The target is an MPN domain-containing protein from an Actinomycetes bacterium, possibly one domain of a longer chain.

Target sequence: MTLRIRADIVTKILEQSRAEYPDECCGVILGPEGSDSAVELKPMINAAHSPTFYEFDSKDLLALYRELDEKSKEIVVVYHSHTETQAYPSRTDIAYASEPNAHYVLVSTRKEIAPETEFRSYRIIDGEVTEEPVEIITTP

Starting binder, a 70-residue minibinder: NRERREKRWKIAKFLERELEKKKKQIEKDWREFLNSDPDDKEEREKLFKKYLKRFEEFRELYAEFLKVLR

The predicted pose of the binder on its target:
Amino acid sequence: MTLRIRADIVTKILEQSRAEYPDECCGVILGPEGSDSAVELKPMINAAHSPTFYEFDSKDLLALYRELDEKSKEIVVVYHSHTETQAYPSRTDIAYASEPNAHYVLVSTRKEIAPETEFRSYRIIDGEVTEEPVEIITTP
Amino acid sequence: NRERREKRWKIAKFLERELEKKKKQIEKDWREFLNSDPDDKEEREKLFKKYLKRFEEFRELYAEFLKVLR
């Protein structure tokens, strides 16, 4: 599989990750149900307020899932940032991945890295992690 | 299926409130640990284990909440 994602969305995720440093940032990208089209960026508050963990607020999740149901949308991407480690899911990230059909995107904001590798995408299915290519597109 | 959807949202709302209660208790347990005497190792271990136990309960409930949402 390949994640196709607009350049302006990638830029906004990177901006969010830098703005929330030293905390991990998180959010989702929505699309029409069944489309696998990552078109609607939804930054979300990291309820953990932590540099090593992220958690969606339960009230925000309830509201999100009601919107998905009411407007026939799906979660296409779940993303978060790492502040001191590479853009690879931690053991905790893998254990708590709850959206098997989603693309799991990680961004690393660690300072020592000159990373062409800062922005990566994975599938996490039954605890198994598989990296996929990211195709950055400019506009529809 | 509207009746089934409404039942799902009622359950999700209940679980959301229960998660919020547990989160507040965990914050209280963590603060109690941080405020304890660092030289009293037995008390600090007891308080940390209390925090960990409640954190595990929270995560189990959060997993159930996610199952209801999906």

The site centers on a target helix bearing S58, K59, L61, L62, Y65, R66 and D69, flanked by E55, F56 and a stretch around Y96 and S98. Two binder helices lie against it. All structures and binding outcomes here come from a model, and none has been measured. Each round mutates the reference, the best design so far, and is compared with it.

## Round 1: R4E

Binder R4, in the first helix, has no steady target contact. Reversing its charge leaves the prediction about level, and the starting design remains the reference. E4 also makes no steady contact, which probably explains the indifference.

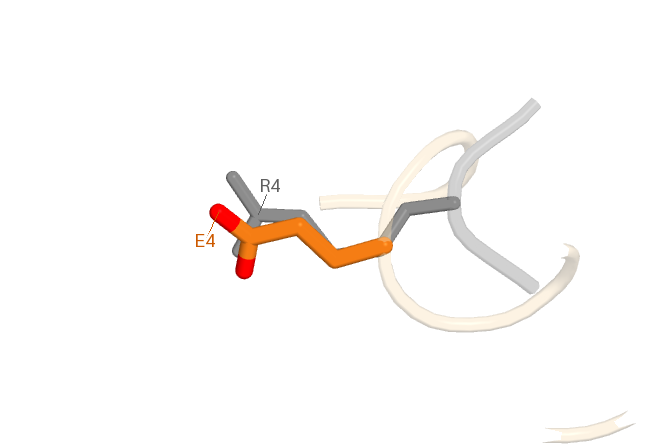
R4E, with no target residue near enough to draw; close-ups show old side chains in gray, new ones in orange and target residues in blue. Only one of the repeated predictions is pictured each time, with dashes for its possible hydrogen bonds; the text counts only contacts that most of the models share.

## Round 2: F58W

Binder F58, in the second helix, rests against target E55. Tryptophan is computed to be neutral and is not kept. It covers the same residue while binder Y62 loses its contact there, so the larger ring seems to add little.

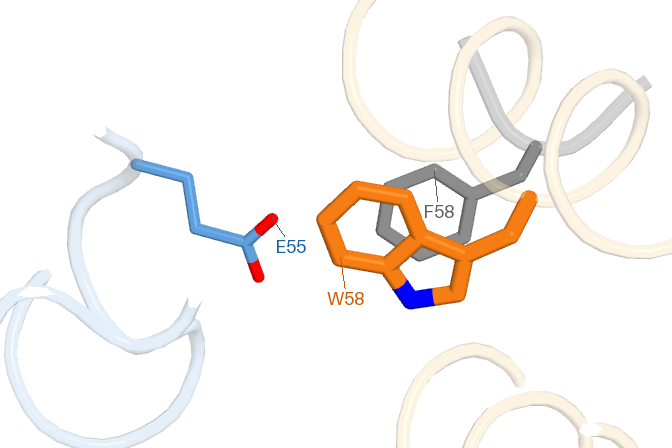
F58W beside target E55.

## Round 3: E16F

Binder E16, in the first helix, lies against target S58 and K59. Phenylalanine comes out behind in the prediction. The model cannot place this variant reliably, but a rigid ring may fit poorly against these polar residues.

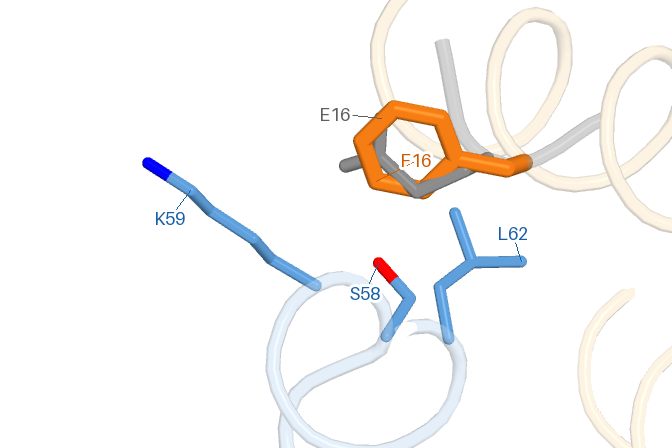
E16F with target S58, K59 and L62.

## Round 4: L19R and R70L

Binder L19 grazes target S58, while the terminal R70 touches target S98 and hydrogen-bonds to its backbone. The pair is computed to be strongly unfavorable. No dependable pose emerges, and the effects of adding one arginine and removing another cannot be separated.

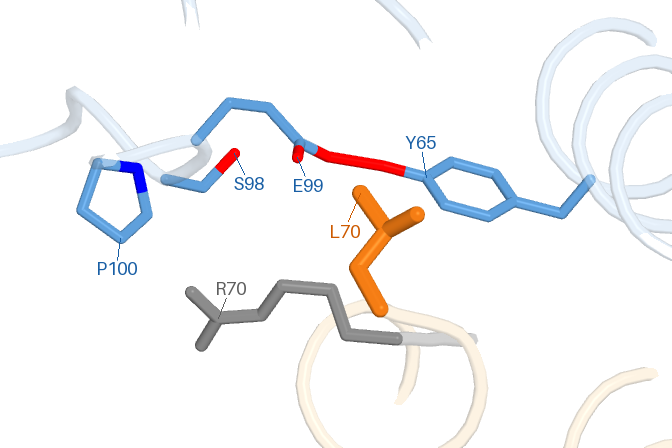
R70L, overlaid on the earlier pose, with target Y65, S98, E99 and P100.

## Round 5: A12V and E16I

Binder A12 only brushes target L62, and E16 meets target S58 and K59. The variant comes out roughly even in the prediction and is set aside. I16 adds contact with target L62, and binder E20 forms a salt bridge with target K59. Binder W9 and L69 each lose a contact, perhaps cancelling those gains.

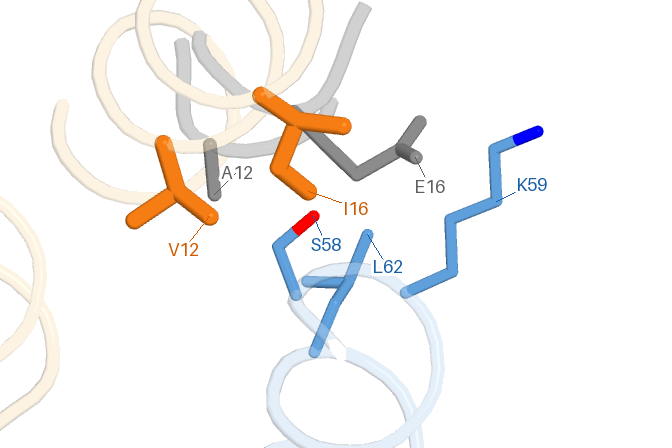
E16I and A12V with target S58, K59 and L62.

## Round 6: E16Q and A63F

Binder E16 sits against target S58 and K59, while A63, in the second helix, has no steady partner. Together the mutations come out ahead in the prediction and become the reference. Q16 hydrogen-bonds to target S58 and extends its packing to L62, and F63 lies against target Y96. The amide, the aromatic contact or both could be responsible.

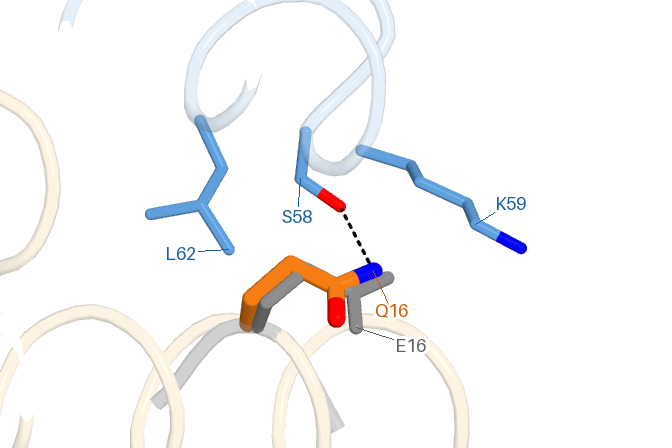
E16Q with target S58, K59 and L62.

## Round 7: E20D

Binder E20 makes only glancing contact with target S58 and K59. Shortening it to aspartate has little computed effect, so E20 stays. D20 keeps the charge and the same faint contacts, while binder K13 replaces Q16 against target L62, apparently an even trade.

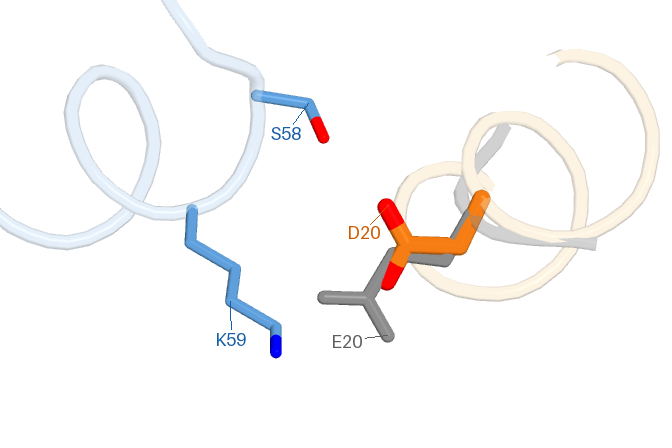
E20D near target S58 and K59.

## Round 8: Y62N and R70Q

Binder Y62 nestles among target E55, L61 and Y96 and hydrogen-bonds to the F56 backbone. Binder R70 touches target S98 and P100. This variant falls behind in the prediction. N62 makes only a hydrogen bond to target E55, and binder K23 loses its salt bridge there. Q70 bonds to target Y65, S98 and E99, but these bonds may not repay the lost aromatic packing.

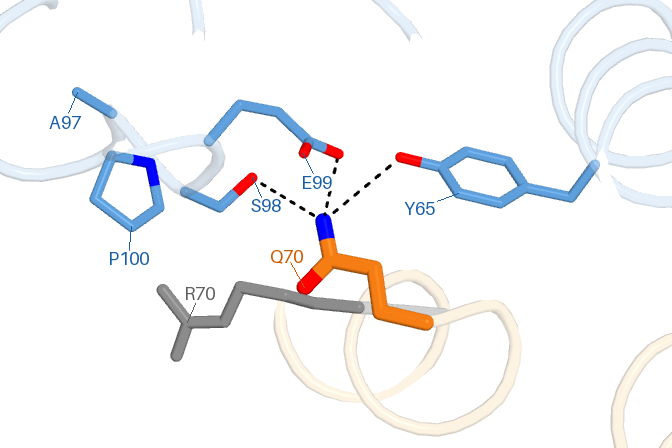
R70Q with target Y65, S98, E99 and P100.

## Round 9: Q16N

Binder Q16 hydrogen-bonds to target S58 and lies along S58, K59 and L62. Asparagine, one carbon shorter, is computed to be unfavorable. N16 keeps the S58 bond and adds one to the target K59 backbone, but no longer packs against K59 or L62. Reach therefore seems to matter alongside the amide.

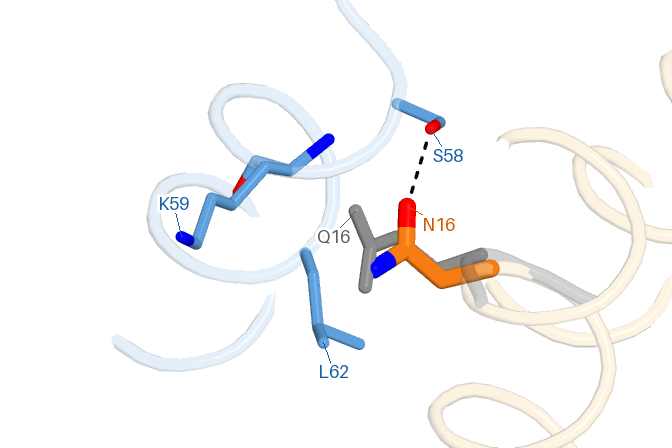
Q16N with target S58, K59 and L62.

## Round 10: E20S

Binder E20 still just skims target S58 and K59. With serine, the design moves ahead in the prediction and becomes the reference. S20 hardly touches the target. Binder K13 gains contact with target L62, but it also did so with the neutral E20D. A likelier reason is removal of a negative charge, which lay near target D57 in the starting design.

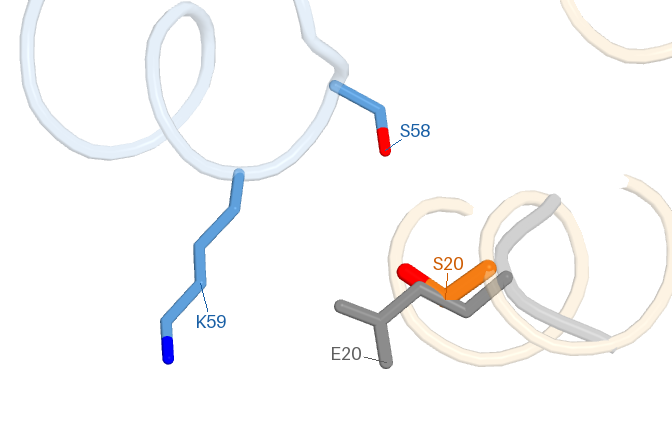
E20S near target S58 and K59.

## Round 11: A12M and F63V

Binder A12 grazes target L62, and F63 leans on target Y96. The combination is computed to be unfavorable. M12 gains nothing, V63 still reaches Y96, and binder R5 and W9 lose packing against target D69. Valine may cover the tyrosine less well, though methionine could also be responsible.

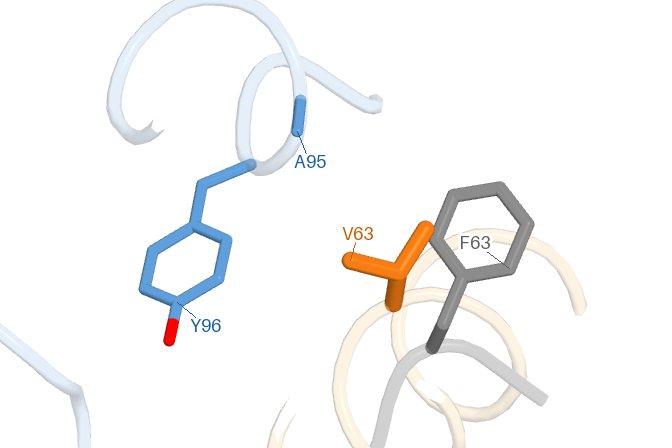
F63V with target A95 and Y96.

## Round 12: A12K and F63A

The same binder residues change: A12 at the edge of target L62, and F63 against target Y96. The design comes out far behind in the prediction. Neither new side chain holds a contact, and the binder sits differently. Losing the ring and placing a charge near a leucine are both plausible costs.

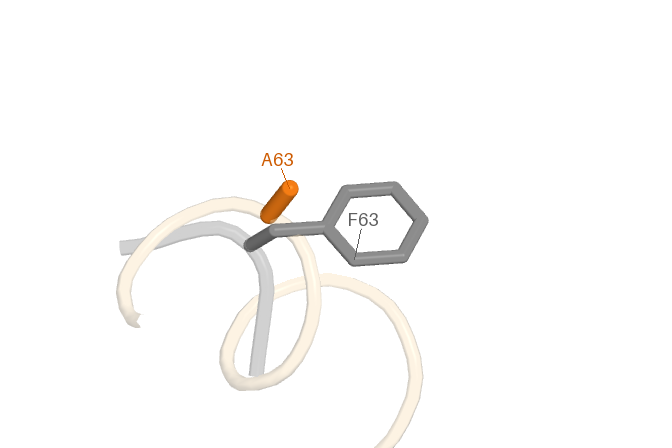
F63A, with the old binder overlaid on the new pose and no target residue in range.

## Round 13: R5H

Binder R5, early in the first helix, forms a salt bridge with target D69. Histidine is computed to be unfavorable. H5 has no steady contact and the pose changes, suggesting that arginine's length and charge help secure this end.

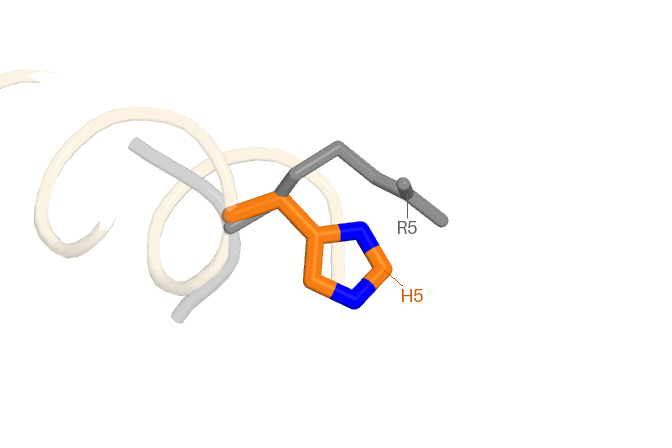
R5H, with the old binder overlaid on the new pose and no target residue in range.

## Round 14: K23S and F63D

Binder K23 pairs with target E55 and hydrogen-bonds to the A47 backbone, while F63 rests on target Y96. In the prediction, the double mutant comes out behind. Both positions lose their contacts and the pose shifts, so the missing salt bridge, the missing ring or both may be the cause.

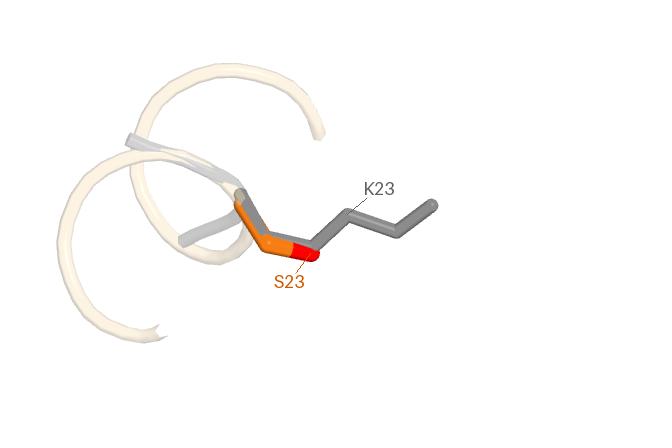
K23S, with the old binder overlaid on the new pose and no target residue in range.

## Round 15: K13E and Q25V

Binder K13 touches target L62, and Q25 has no steady target contact. The pair is computed to be favorable, and both mutations enter the reference. E13 forms a salt bridge with target R66, while V25 stays clear of the target. The new charge pairing is the likelier explanation, although it is not tested alone.

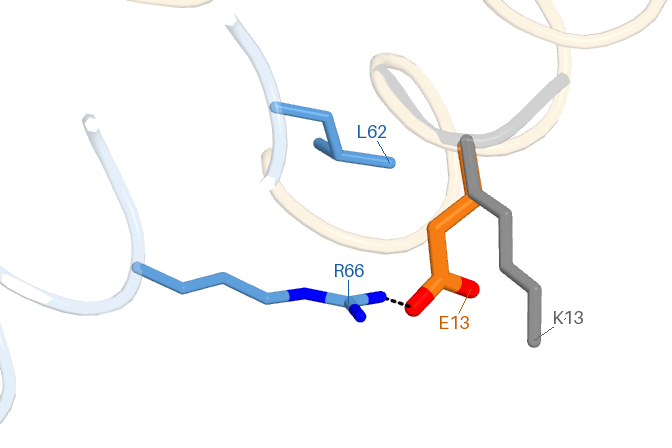
K13E with target L62 and R66.

## Round 16: F58H and L66Y

In the second helix, binder F58 lies against target E55 and L66 against target S98. The variant comes out behind in the prediction. Y66 spreads over target L61, Y65, S98 and E99, and H58 hydrogen-bonds to target E55. Binder K23, however, leaves target E55 and A47 for D57, a rearrangement that may outweigh the added contacts.

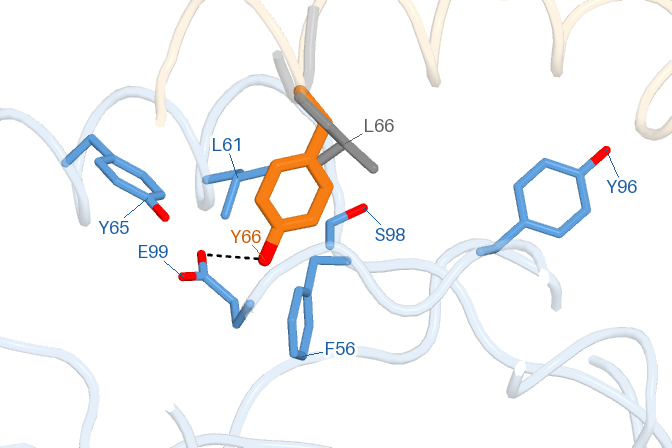
L66Y with target L61, Y65, S98 and E99.

## Round 17: F58Y and F65T

Binder F58 touches target E55, and F65 covers target S58, L61 and L62. These mutations are computed to be highly unfavorable. Y58 keeps its packing and adds a hydrogen bond to E55, whereas T65 holds no steady contact. Uncovering the target's leucines is the probable cost, though the mutations are not separated.

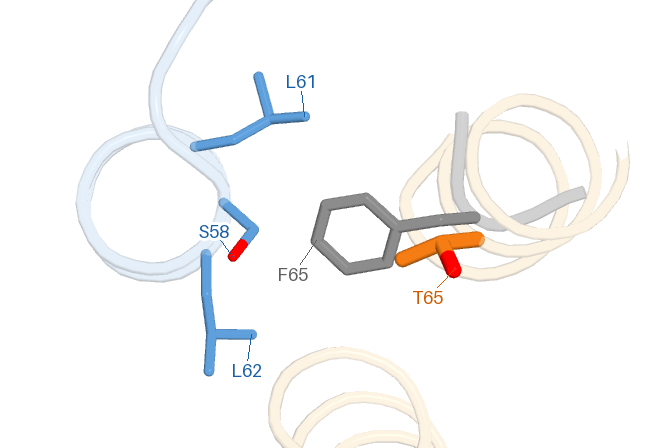
F65T with target S58, L61 and L62.

## Round 18: R70T

Binder R70 now only brushes target Y65, S98 and P100. Threonine comes out neither ahead nor behind in the prediction and is not kept. T70 settles against target Y65 and S98. The terminus apparently does not need arginine, which points toward Y62N as the cost in round 8.

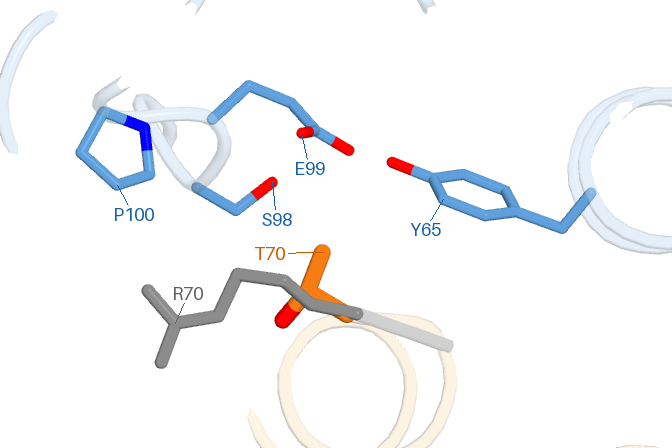
R70T with target Y65, S98, E99 and P100.

## Round 19: L66Y

Binder L66, which touches target S98, now changes alone. The computed outcome is essentially unchanged, so leucine stays. Y66 again meets target L61, Y65 and S98 and hydrogen-bonds to E99, without evident benefit. This suggests that F58H accounts for the setback in round 16.

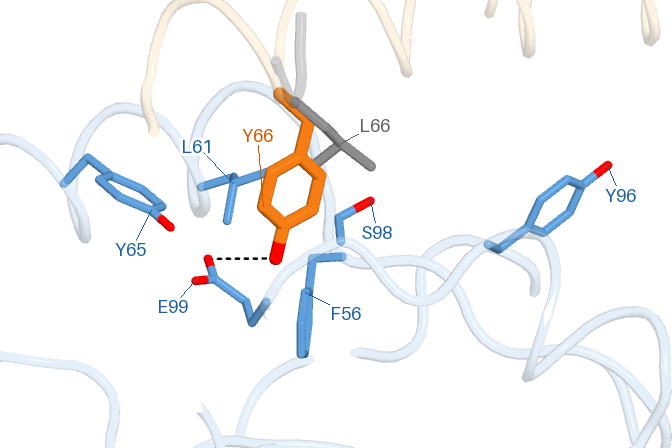
L66Y with target L61, Y65, S98 and E99.

## What the target wants

The best design is the reference from round 15, carrying K13E, E16Q, E20S, Q25V and A63F. It comes out far ahead of the start in the prediction, with a confidently modelled interface.

Final sequence: NRERREKRWKIAEFLQRELSKKKKVIEKDWREFLNSDPDDKEEREKLFKKYLKRFEEFRELYFEFLKVLR

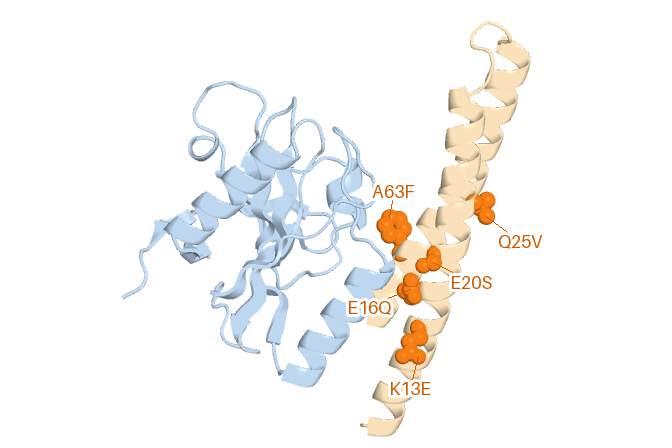
The final complex, with the target in pale blue, the binder in pale orange and the changed side chains as orange spheres.

The predictions favor large nonpolar side chains over the target's leucines and tyrosines. Binder F65 covers target L61 and L62, binder Y62 spans target E55, L61 and Y96, and binder F63 adds a ring against Y96, although these positions change only in paired mutations. Binder W9 and L69 also lie on the target helix but are never varied.

Around this core, the predictions favor complementary charges: binder R5 with target D69, binder E13 with target R66, and binder K23 with target E55. At binder position 16 they prefer glutamine, long enough to bond to target S58 and reach L62. At position 20 they prefer serine to either acid, and at 58 they accept phenylalanine or tryptophan.

The changes to avoid, by these predictions, are phenylalanine or asparagine at binder position 16, histidine at 5 and probably 58, and, more tentatively, small replacements for the rings at 62, 63 and 65. Binder positions 4, 66 and 70 tolerate some substitution, but extra contacts at 66 and 70 bring no computed gain.